Shaping a nanobody against an antibiotic biosynthesis monooxygenase

How does a binder hold a surface where oily side chains lie among charged ones and beside exposed backbone? Covering a nonpolar group frees it from water, but covering a polar group costs it the water it was bonded to, and the binder has to offer something in return. That is the problem posed by this site, formed by helices and strands of an antibiotic biosynthesis monooxygenase from Paraburkholderia.

The target sequence, which may be a single domain of the protein: MVSLYVRFNLVPGRKDQFLPRINALIDAMSAEPDFVSAVLSEDAESPDVLVLFEVWNGTADQWLEVQPTRTYRAGYTNATNDLFDTKEVHFLTPICIKQRK

The starting nanobody (VHH): QVQLVESGGGLVQAGDSLRVSCAGSGFRNPLQLMGWFRQAPGKEREFVASIYITGLAYYADSVRGRFTISRDNAESMMYLQMNSLKPEDTAVYYCAASTDLTGDAYDPEAYAYWGQGTQVTVSS

Predicted complex (target, then binder):
């Protein structure tokens, strides 16, 4: 199991354009067999900062073998590349996972 | 200002080894994907090898087993160790990089940043 932490610093005034695009990306990701969960959040102190936490089955390398070439990711990237100043992606190994039933 | 600078090219004899290096500077975000491409005179640029920030690497069939790609993420460095060099390996070798994960690692269009190239010449 691998987690992804993705942080966007949006260009000011572009959030309304960005949100439909990233929501469509999350919808497409959620149909994948290895998808587990995603939480898209706004930073409480910086409203132009969005953070996406994703959980996938498999390893970081397995994710990298298949996900970069998804057609829906190319469409998303082309639509959003001018909407943020910076984007960070970090691959994380989950240490503890708890969910309330 | 972002920059990729290759070094280590030169003239060697067939069967020799050579290591080329690429230094990245000025990038605000991690280089998620780095790669080597080469272009011989009168030919199209071709993929040589690539490496993700995790160490996952890919090679062209023509270099597999002879070339080894590696990277030092802390220093923003990438290396290509070229062993058992052949005259067919003669080309300008280009460093390429992307801060994004979208695209095919074999495809030059996945790489947004390019160096100026370093000449490798292998004499018979």
């Amino acid at each position: 199991m691998v987690s992804l932490y993705v942080r966007f610093n949006l260009v000011p005034g572009r959030k309304d354009q960005f949100l439909p695009r990233i929501n469509a990306l999350i919808d497409a990701m959620s149909a994948e067999p290895d998808f587990v969960s995603a939480v898209l959040s706004e930073d409480a102190e910086s409203p132009d900062v969005l953070v996406l936490f994703e959980v996938w089955n498999g390893t970081a390398d397995q994710w990298l073998e298949v996900q970069p070439t998804r057609t829906y990711r190319a469409g998303y990237t082309n639509a959003t590349n001018d909407l943020f100043d910076t984007k960070e992606v970090h691959f994380l190994t989950p240490i503890c996972i708890k969910q309330r039933k | 200002q972002v920059q990729l600078v290759e070094s280590g090219g030169g003239l060697v004899q067939a069967g020799d080894s050579l290591r080329v290096s690429c230094a990245g500077s000025g990038f605000r975000n991690p280089l998620q994907l780095m790669g080597w491409f080469r272009q011989a005179p009168g030919k199209e640029r071709e993929f040589v090898a690539s490496i993700y920030i995790t160490g996952l690497a890919y090679y062209a069939d023509s270099v597999r087993g002879r070339f080894t790609i590696s990277r030092d993420n802390a220093e923003s460095m990438m290396y290509l160790q070229m062993n058992s060099l052949k005259p067919e390996d003669t080309a300008v070798y280009y460093c390429a990089a992307s801060t994004d994960l979208t695209g095919d690692a074999y495809d030059p269009e996945a790489y947004a940043y390019w160096g100026q190239g370093t000449q490798v010449t292998v004499s018979s």

All structures and outcomes here are computed, so each statement about binding is a prediction from a modeled interface, not a measurement. Residues are numbered sequentially along each chain, without an antibody numbering scheme. Replacements are always in the binder, and each trial is built on and compared with the running best, initially the starting design.

Q: The first trial combines N29D and L101W. The binder's Asn29, in CDR1, grazes the target's Thr86, Lys87 and Glu88, while Leu101, in CDR3, rests against the target's Trp63, Leu64, Val89 and Phe91. What do an acid and a bigger side chain do here?

A: They are predicted to destabilize the complex severely, and no reliable bound arrangement emerges. Tryptophan may be too bulky for this hydrophobic patch, or aspartate may be unwelcome near Glu88; the pairing leaves both possibilities open.

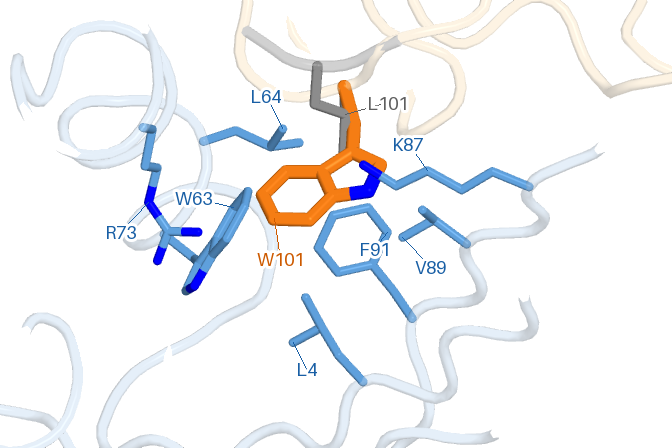
L101W, overlaid on the starting pose near the target's Trp63, Leu64, Val89 and Phe91, with the old side chain gray, the new one orange and target residues blue. Here and below, any dashes link polar atoms that lie close in one sampled model; the text goes by what most predictions agree on, which may be fewer bonds.

Q: What about T54N with L101R? The binder's Thr54, in CDR2, hydrogen-bonds to the target's Asp61 and touches Leu64, and Leu101 sits on the hydrophobic patch.

A: Again the prediction is a large destabilization, with no dependable pose. Putting arginine's charge among nonpolar side chains is a likely cost, though Asn54 may contribute.

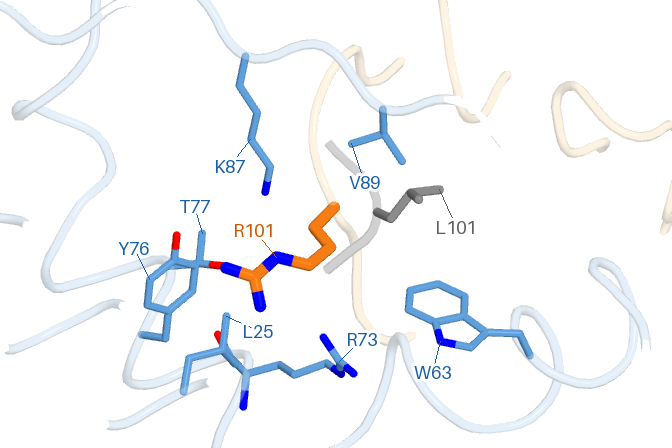
L101R, overlaid on the starting pose among the target's Trp63, Arg73, Lys87 and Val89.

Q: In CDR3, Asp100 forms a salt bridge with the target's Lys87, and Thr102 lies against the target's Arg73, Ala74 and Thr77, hydrogen-bonding to the last. How do D100G and T102S fare?

A: The pair is predicted to destabilize the complex. Gly100 keeps no consistent contact, and Ser102 only brushes the target's Pro68, Arg73, Ala74 and Thr77. Both replacements remove material, which probably loosens the loop's fit.

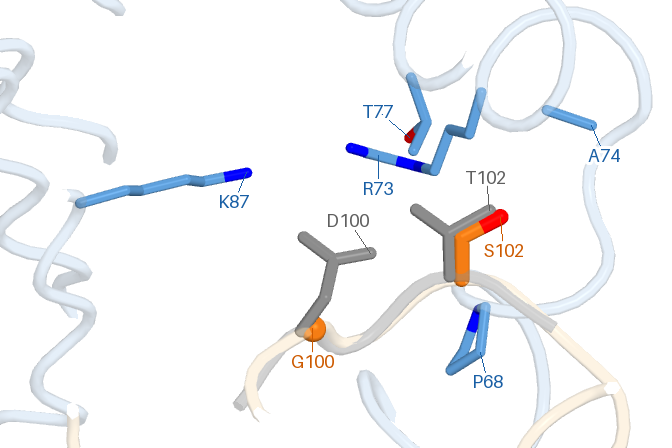
T102S and D100G with the target's Pro68, Arg73, Ala74, Thr77 and Lys87.

Q: Leu56, in CDR2, leans on the target's Asp61 and Leu64. What happens when L56T is combined with D100L, at the residue paired with Lys87?

A: A large loss of stability is predicted, and the binder finds no convincing placement. Threonine offers less nonpolar surface and leucine cannot form a salt bridge, so either could be responsible.

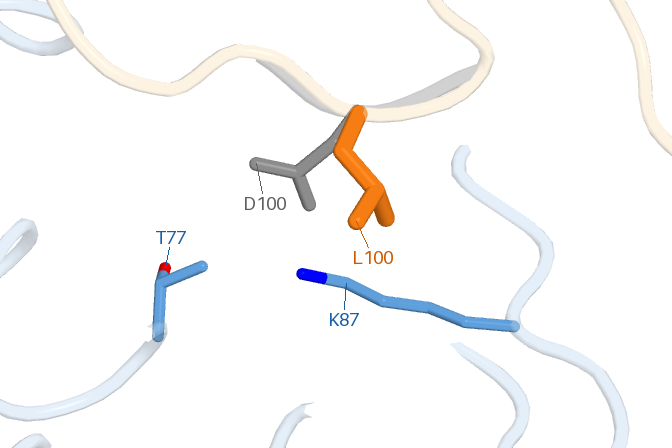
D100L, overlaid on the starting pose beside the target's Thr77 and Lys87.

Q: Take the same positions, with Leu56 on Asp61 and Leu64, and Asp100 on Lys87. What do L56F and D100E do?

A: They are predicted to destabilize the complex greatly. Glu100 keeps the salt bridge and reaches Thr77, and the binder's Asn29 settles against Lys87, but Phe56 trades Leu64 for the target's Glu65. The binder also loses Thr54's bond to Asp61, Thr102's contact with Ala74 and Asp104's with Thr69. The longer side chains may shift the whole fit.

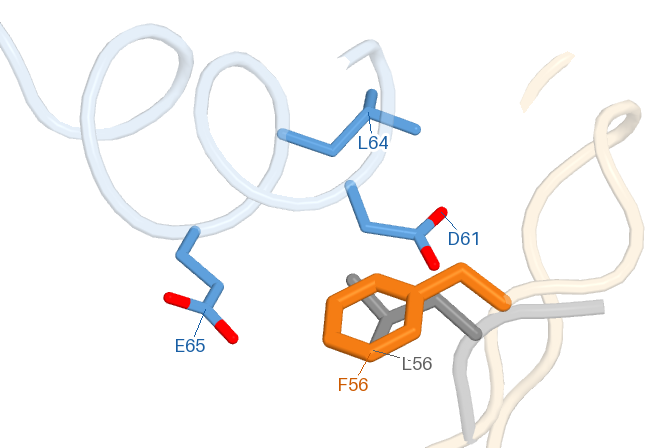
L56F with the target's Asp61, Leu64 and Glu65.

Q: What does D100A do on its own, replacing Lys87's salt-bridge partner with a methyl group?

A: It is predicted to destabilize the complex severely, leaving no trustworthy pose. Because the replacement is isolated, we can infer that the starting design leans heavily on this aspartate, probably through the salt bridge.

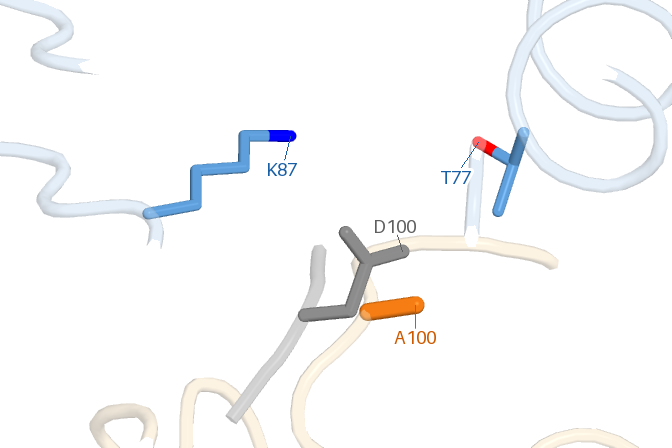
D100A beside the target's Thr77 and Lys87.

Q: Gly103, in CDR3, makes a backbone-to-backbone hydrogen bond with the target's Pro68. What follows from G103I?

A: Strong destabilization is the prediction, and no credible pose remains. Glycine allows close approach and unusual backbone angles, and a branched side chain probably denies the loop one or both.

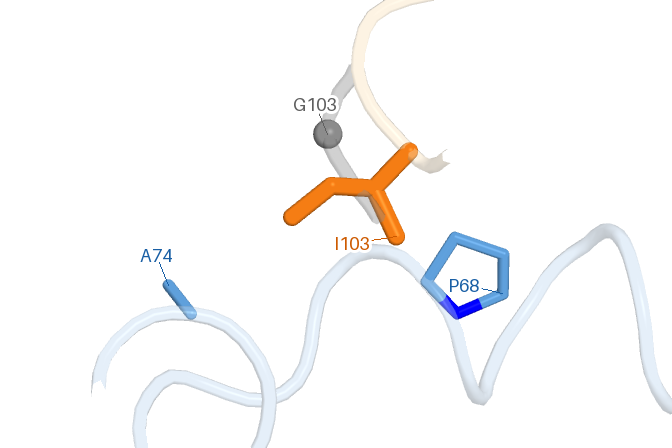
G103I near the target's Pro68 and Ala74.

Q: Gln32, in CDR1, hydrogen-bonds to the backbone of the target's Val89. What is the effect of Q32L?

A: It is predicted to stabilize the complex, and this design becomes the running best. Leu32 gives up the hydrogen bond and nestles against Val89. Covering a nonpolar side chain seems to be worth more here than a bond that water could also supply.

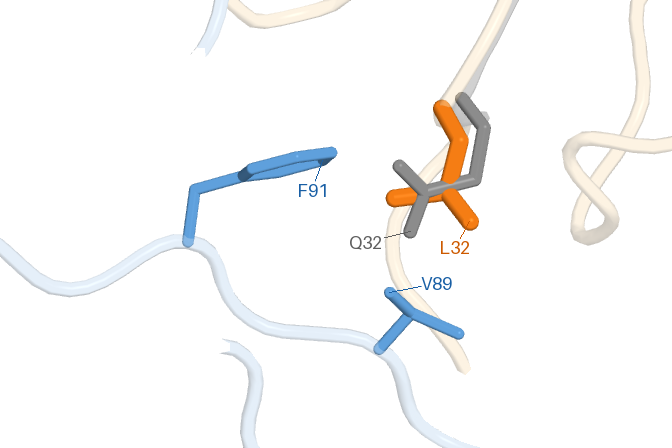
Q32L with the target's Val89 and Phe91.

Q: Tyr52, in CDR2, touches the target's Leu64, and Thr102 meets Arg73, Ala74 and Thr77. How does Y52W with T102I compare?

A: Predicted stability is essentially unchanged, so neither is kept. Trp52 adds contact with Pro68, Ile102 touches only Arg73, and the binder's Leu101 shifts from Leu64 toward Val89. Gains and losses may simply cancel.

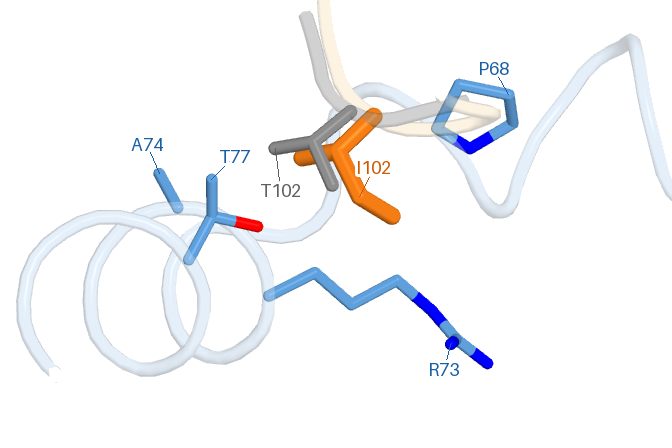
T102I with the target's Pro68, Arg73, Ala74 and Thr77.

Q: Pro30, in CDR1, skims the target's Val89 and His90, and Leu101 now contacts Trp63, Leu64 and Phe91. What do P30T and L101F bring?

A: Together they are predicted to stabilize the complex, and both join Q32L in the running best. Thr30 hydrogen-bonds to the backbone of Lys87 and Val89 and rests on Val89, while Phe101 extends its position's contacts to Pro68 and Val89. The binder's Ile53 and Thr54 reach Phe91, and its Thr99 backbone bonds to Lys87, although the bonds from Thr54 to Asp61 and Thr102 to Thr77 disappear.

Unlike proline, threonine has a backbone NH and a hydroxyl to offer an exposed strand. Phenylalanine may fill the patch without tryptophan's bulk or arginine's charge. Both explanations are plausible, and the credit cannot be divided.

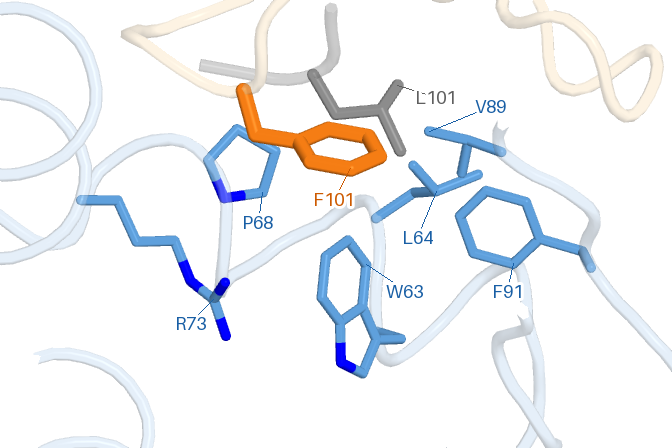
L101F with the target's Trp63, Leu64, Pro68, Val89 and Phe91.

Q: Arg28, in CDR1, bonds to the backbone of the target's Asp85 and touches Thr86, and Thr102 now rests on Thr77. What comes of R28T with T102V?

A: The complex is predicted to be about as stable as before, and the running best stands. Thr28 keeps the bond to Asp85 but leaves Thr86, and Val102 touches both Ala74 and Thr77. In this design, neither arginine's charge nor threonine's hydroxyl at 102 appears essential.

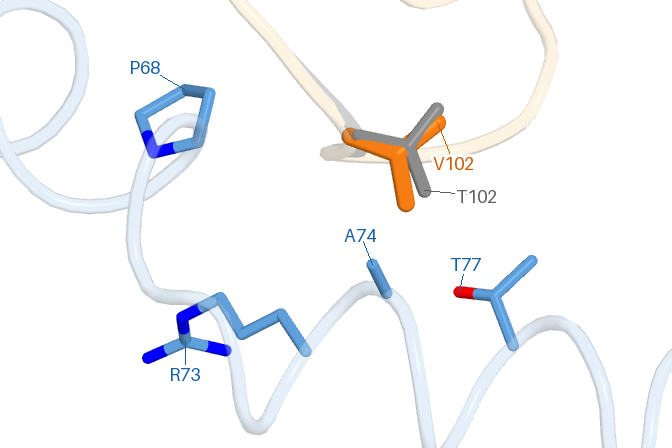
T102V with the target's Pro68, Arg73, Ala74 and Thr77.

Q: Tyr52 lies on Leu64, and Thr99, in CDR3, bonds to Lys87 through its backbone. Where do Y52R and T99V lead?

A: They are predicted to destabilize the complex sharply. Arg52 touches Leu64 and Pro68, and Val99 keeps the backbone bond. Thr54 regains its bond to Asp61, but Leu56 slides from Leu64 to Glu65, Asn29 stops resting on Lys87, and Thr30 loses a bond to that residue's backbone. A charge beside Leu64 may unsettle the interface, though Val99 could share the blame.

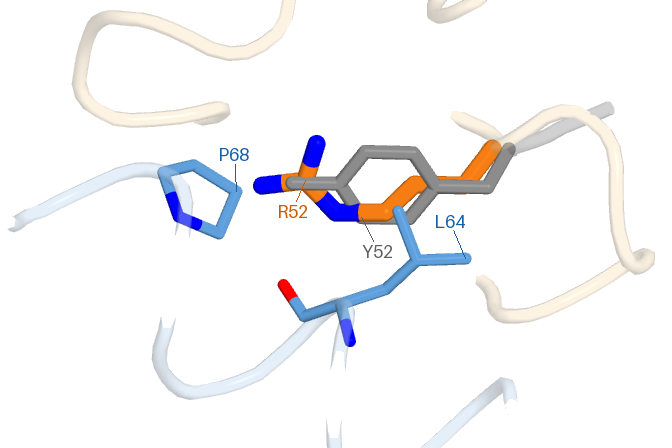
Y52R with the target's Leu64 and Pro68.

Q: Arg28 engages Asp85 and Thr86, while Asp100 touches Thr77 and pairs with Lys87. What do R28T and D100A do together?

A: No appreciable change in stability is predicted, and neither is carried forward. Thr28 holds the Asp85 bond, Ala100 stays on Thr77, and Phe101 leaves Val89. The salt bridge is gone, yet the heavy penalty D100A carried in the starting design does not recur. Perhaps the bonds that Thr30 and Thr99 now make to Lys87 provide enough anchorage.

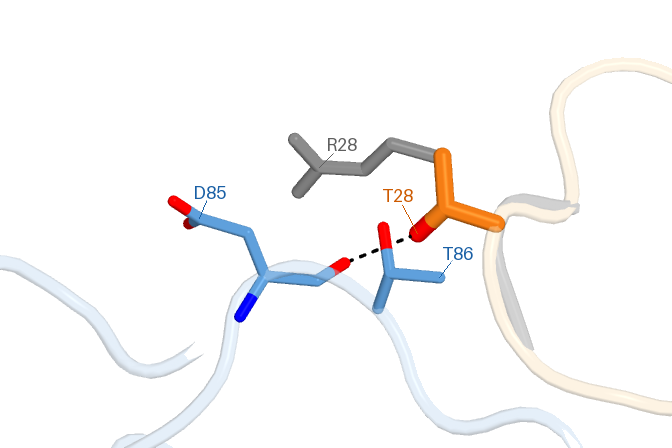
R28T with the target's Asp85 and Thr86.

Q: With Leu56 resting on Asp61 and Leu64, how does L56H fare alone?

A: Destabilization is predicted. His56 keeps those contacts and adds Glu65, with a hydrogen bond, so the contacts alone do not explain the result. Taking a polar ring out of water may cost more than the new bond repays.

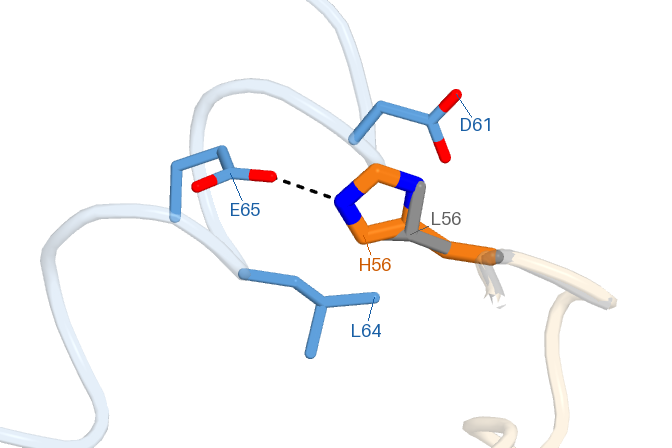
L56H with the target's Asp61, Leu64 and Glu65.

Q: Asp100 still contacts Thr77 and Lys87, and Tyr106, in CDR3, has no persistent contact with the target. What about D100A with Y106R?

A: This pair is predicted to stabilize the complex, and both enter the running best. Ala100 touches Thr77, Arg106 makes no lasting contact, and Phe101 leaves Val89, none of which accounts for the gain. Since D100A was neutral alongside R28T, Arg106 may help through loop shape or overall charge, but it is never tested alone.

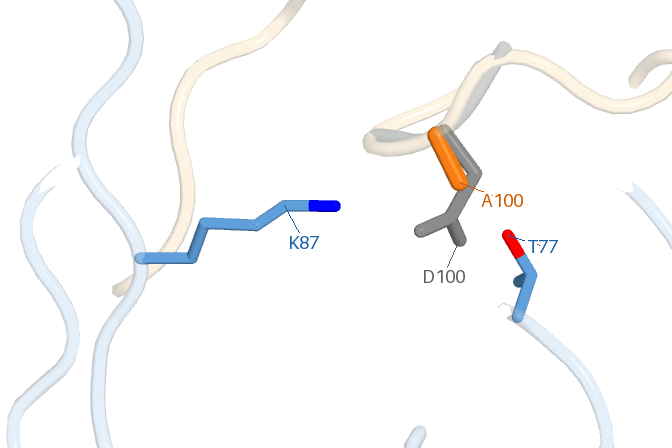
D100A with the target's Thr77 and Lys87.

Q: Tyr52 continues to lie against Leu64. What does Y52T do?

A: It is predicted to destabilize the complex and is set aside. Thr52 still touches Leu64 and Thr54 regains its bond to Asp61, but Leu56 loses Leu64, as it did with Arg52. The aromatic ring may help keep CDR2 seated, which would also fit the tolerance of tryptophan.

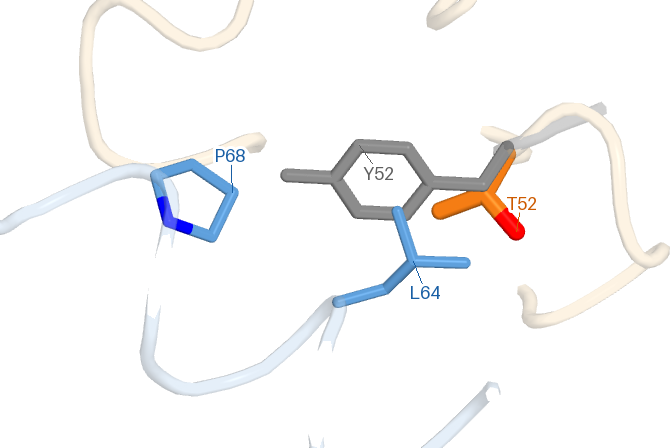
Y52T with the target's Leu64 and Pro68.

The best design overall carries P30T, Q32L, D100A, L101F and Y106R. It is predicted to form a far more stable complex than the starting nanobody, with a confidently modeled interface.

Its sequence: QVQLVESGGGLVQAGDSLRVSCAGSGFRNTLLLMGWFRQAPGKEREFVASIYITGLAYYADSVRGRFTISRDNAESMMYLQMNSLKPEDTAVYYCAASTAFTGDARDPEAYAYWGQGTQVTVSS

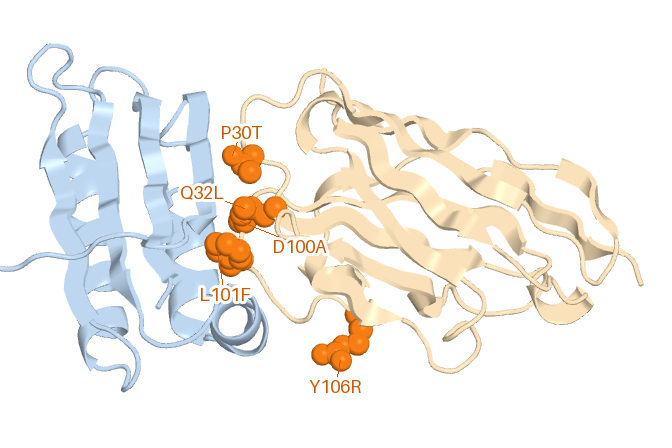
The whole final complex, with the target pale blue, the binder pale orange and the side chains that differ from the start as orange spheres.

What, then, does this target want? The predictions favor nonpolar cover for its Trp63, Leu64, Val89 and Phe91: on the binder, leucine at 32 and 56, an aromatic ring at 52 and phenylalanine at 101, supported by Ile53 and Thr54. They also favor hydrogen bonds to the target's backbone from Asp85 to Val89, supplied by binder positions 28 to 30, with threonine at 30, and glycine at 103 to meet Pro68.

Position 100 appears to need its aspartate in the starting design, but accepts alanine once the other contacts are in place, and does best alongside Arg106. Position 102 tolerates threonine or valine against Thr77. The predictions argue against isoleucine at 103, histidine at 56 and threonine at 52 and, less certainly because they came in pairs, against arginine at 52 or 101 and tryptophan at 101. On this surface, an added hydrogen bond is a poor guide to predicted stability when it comes at the expense of nonpolar fit.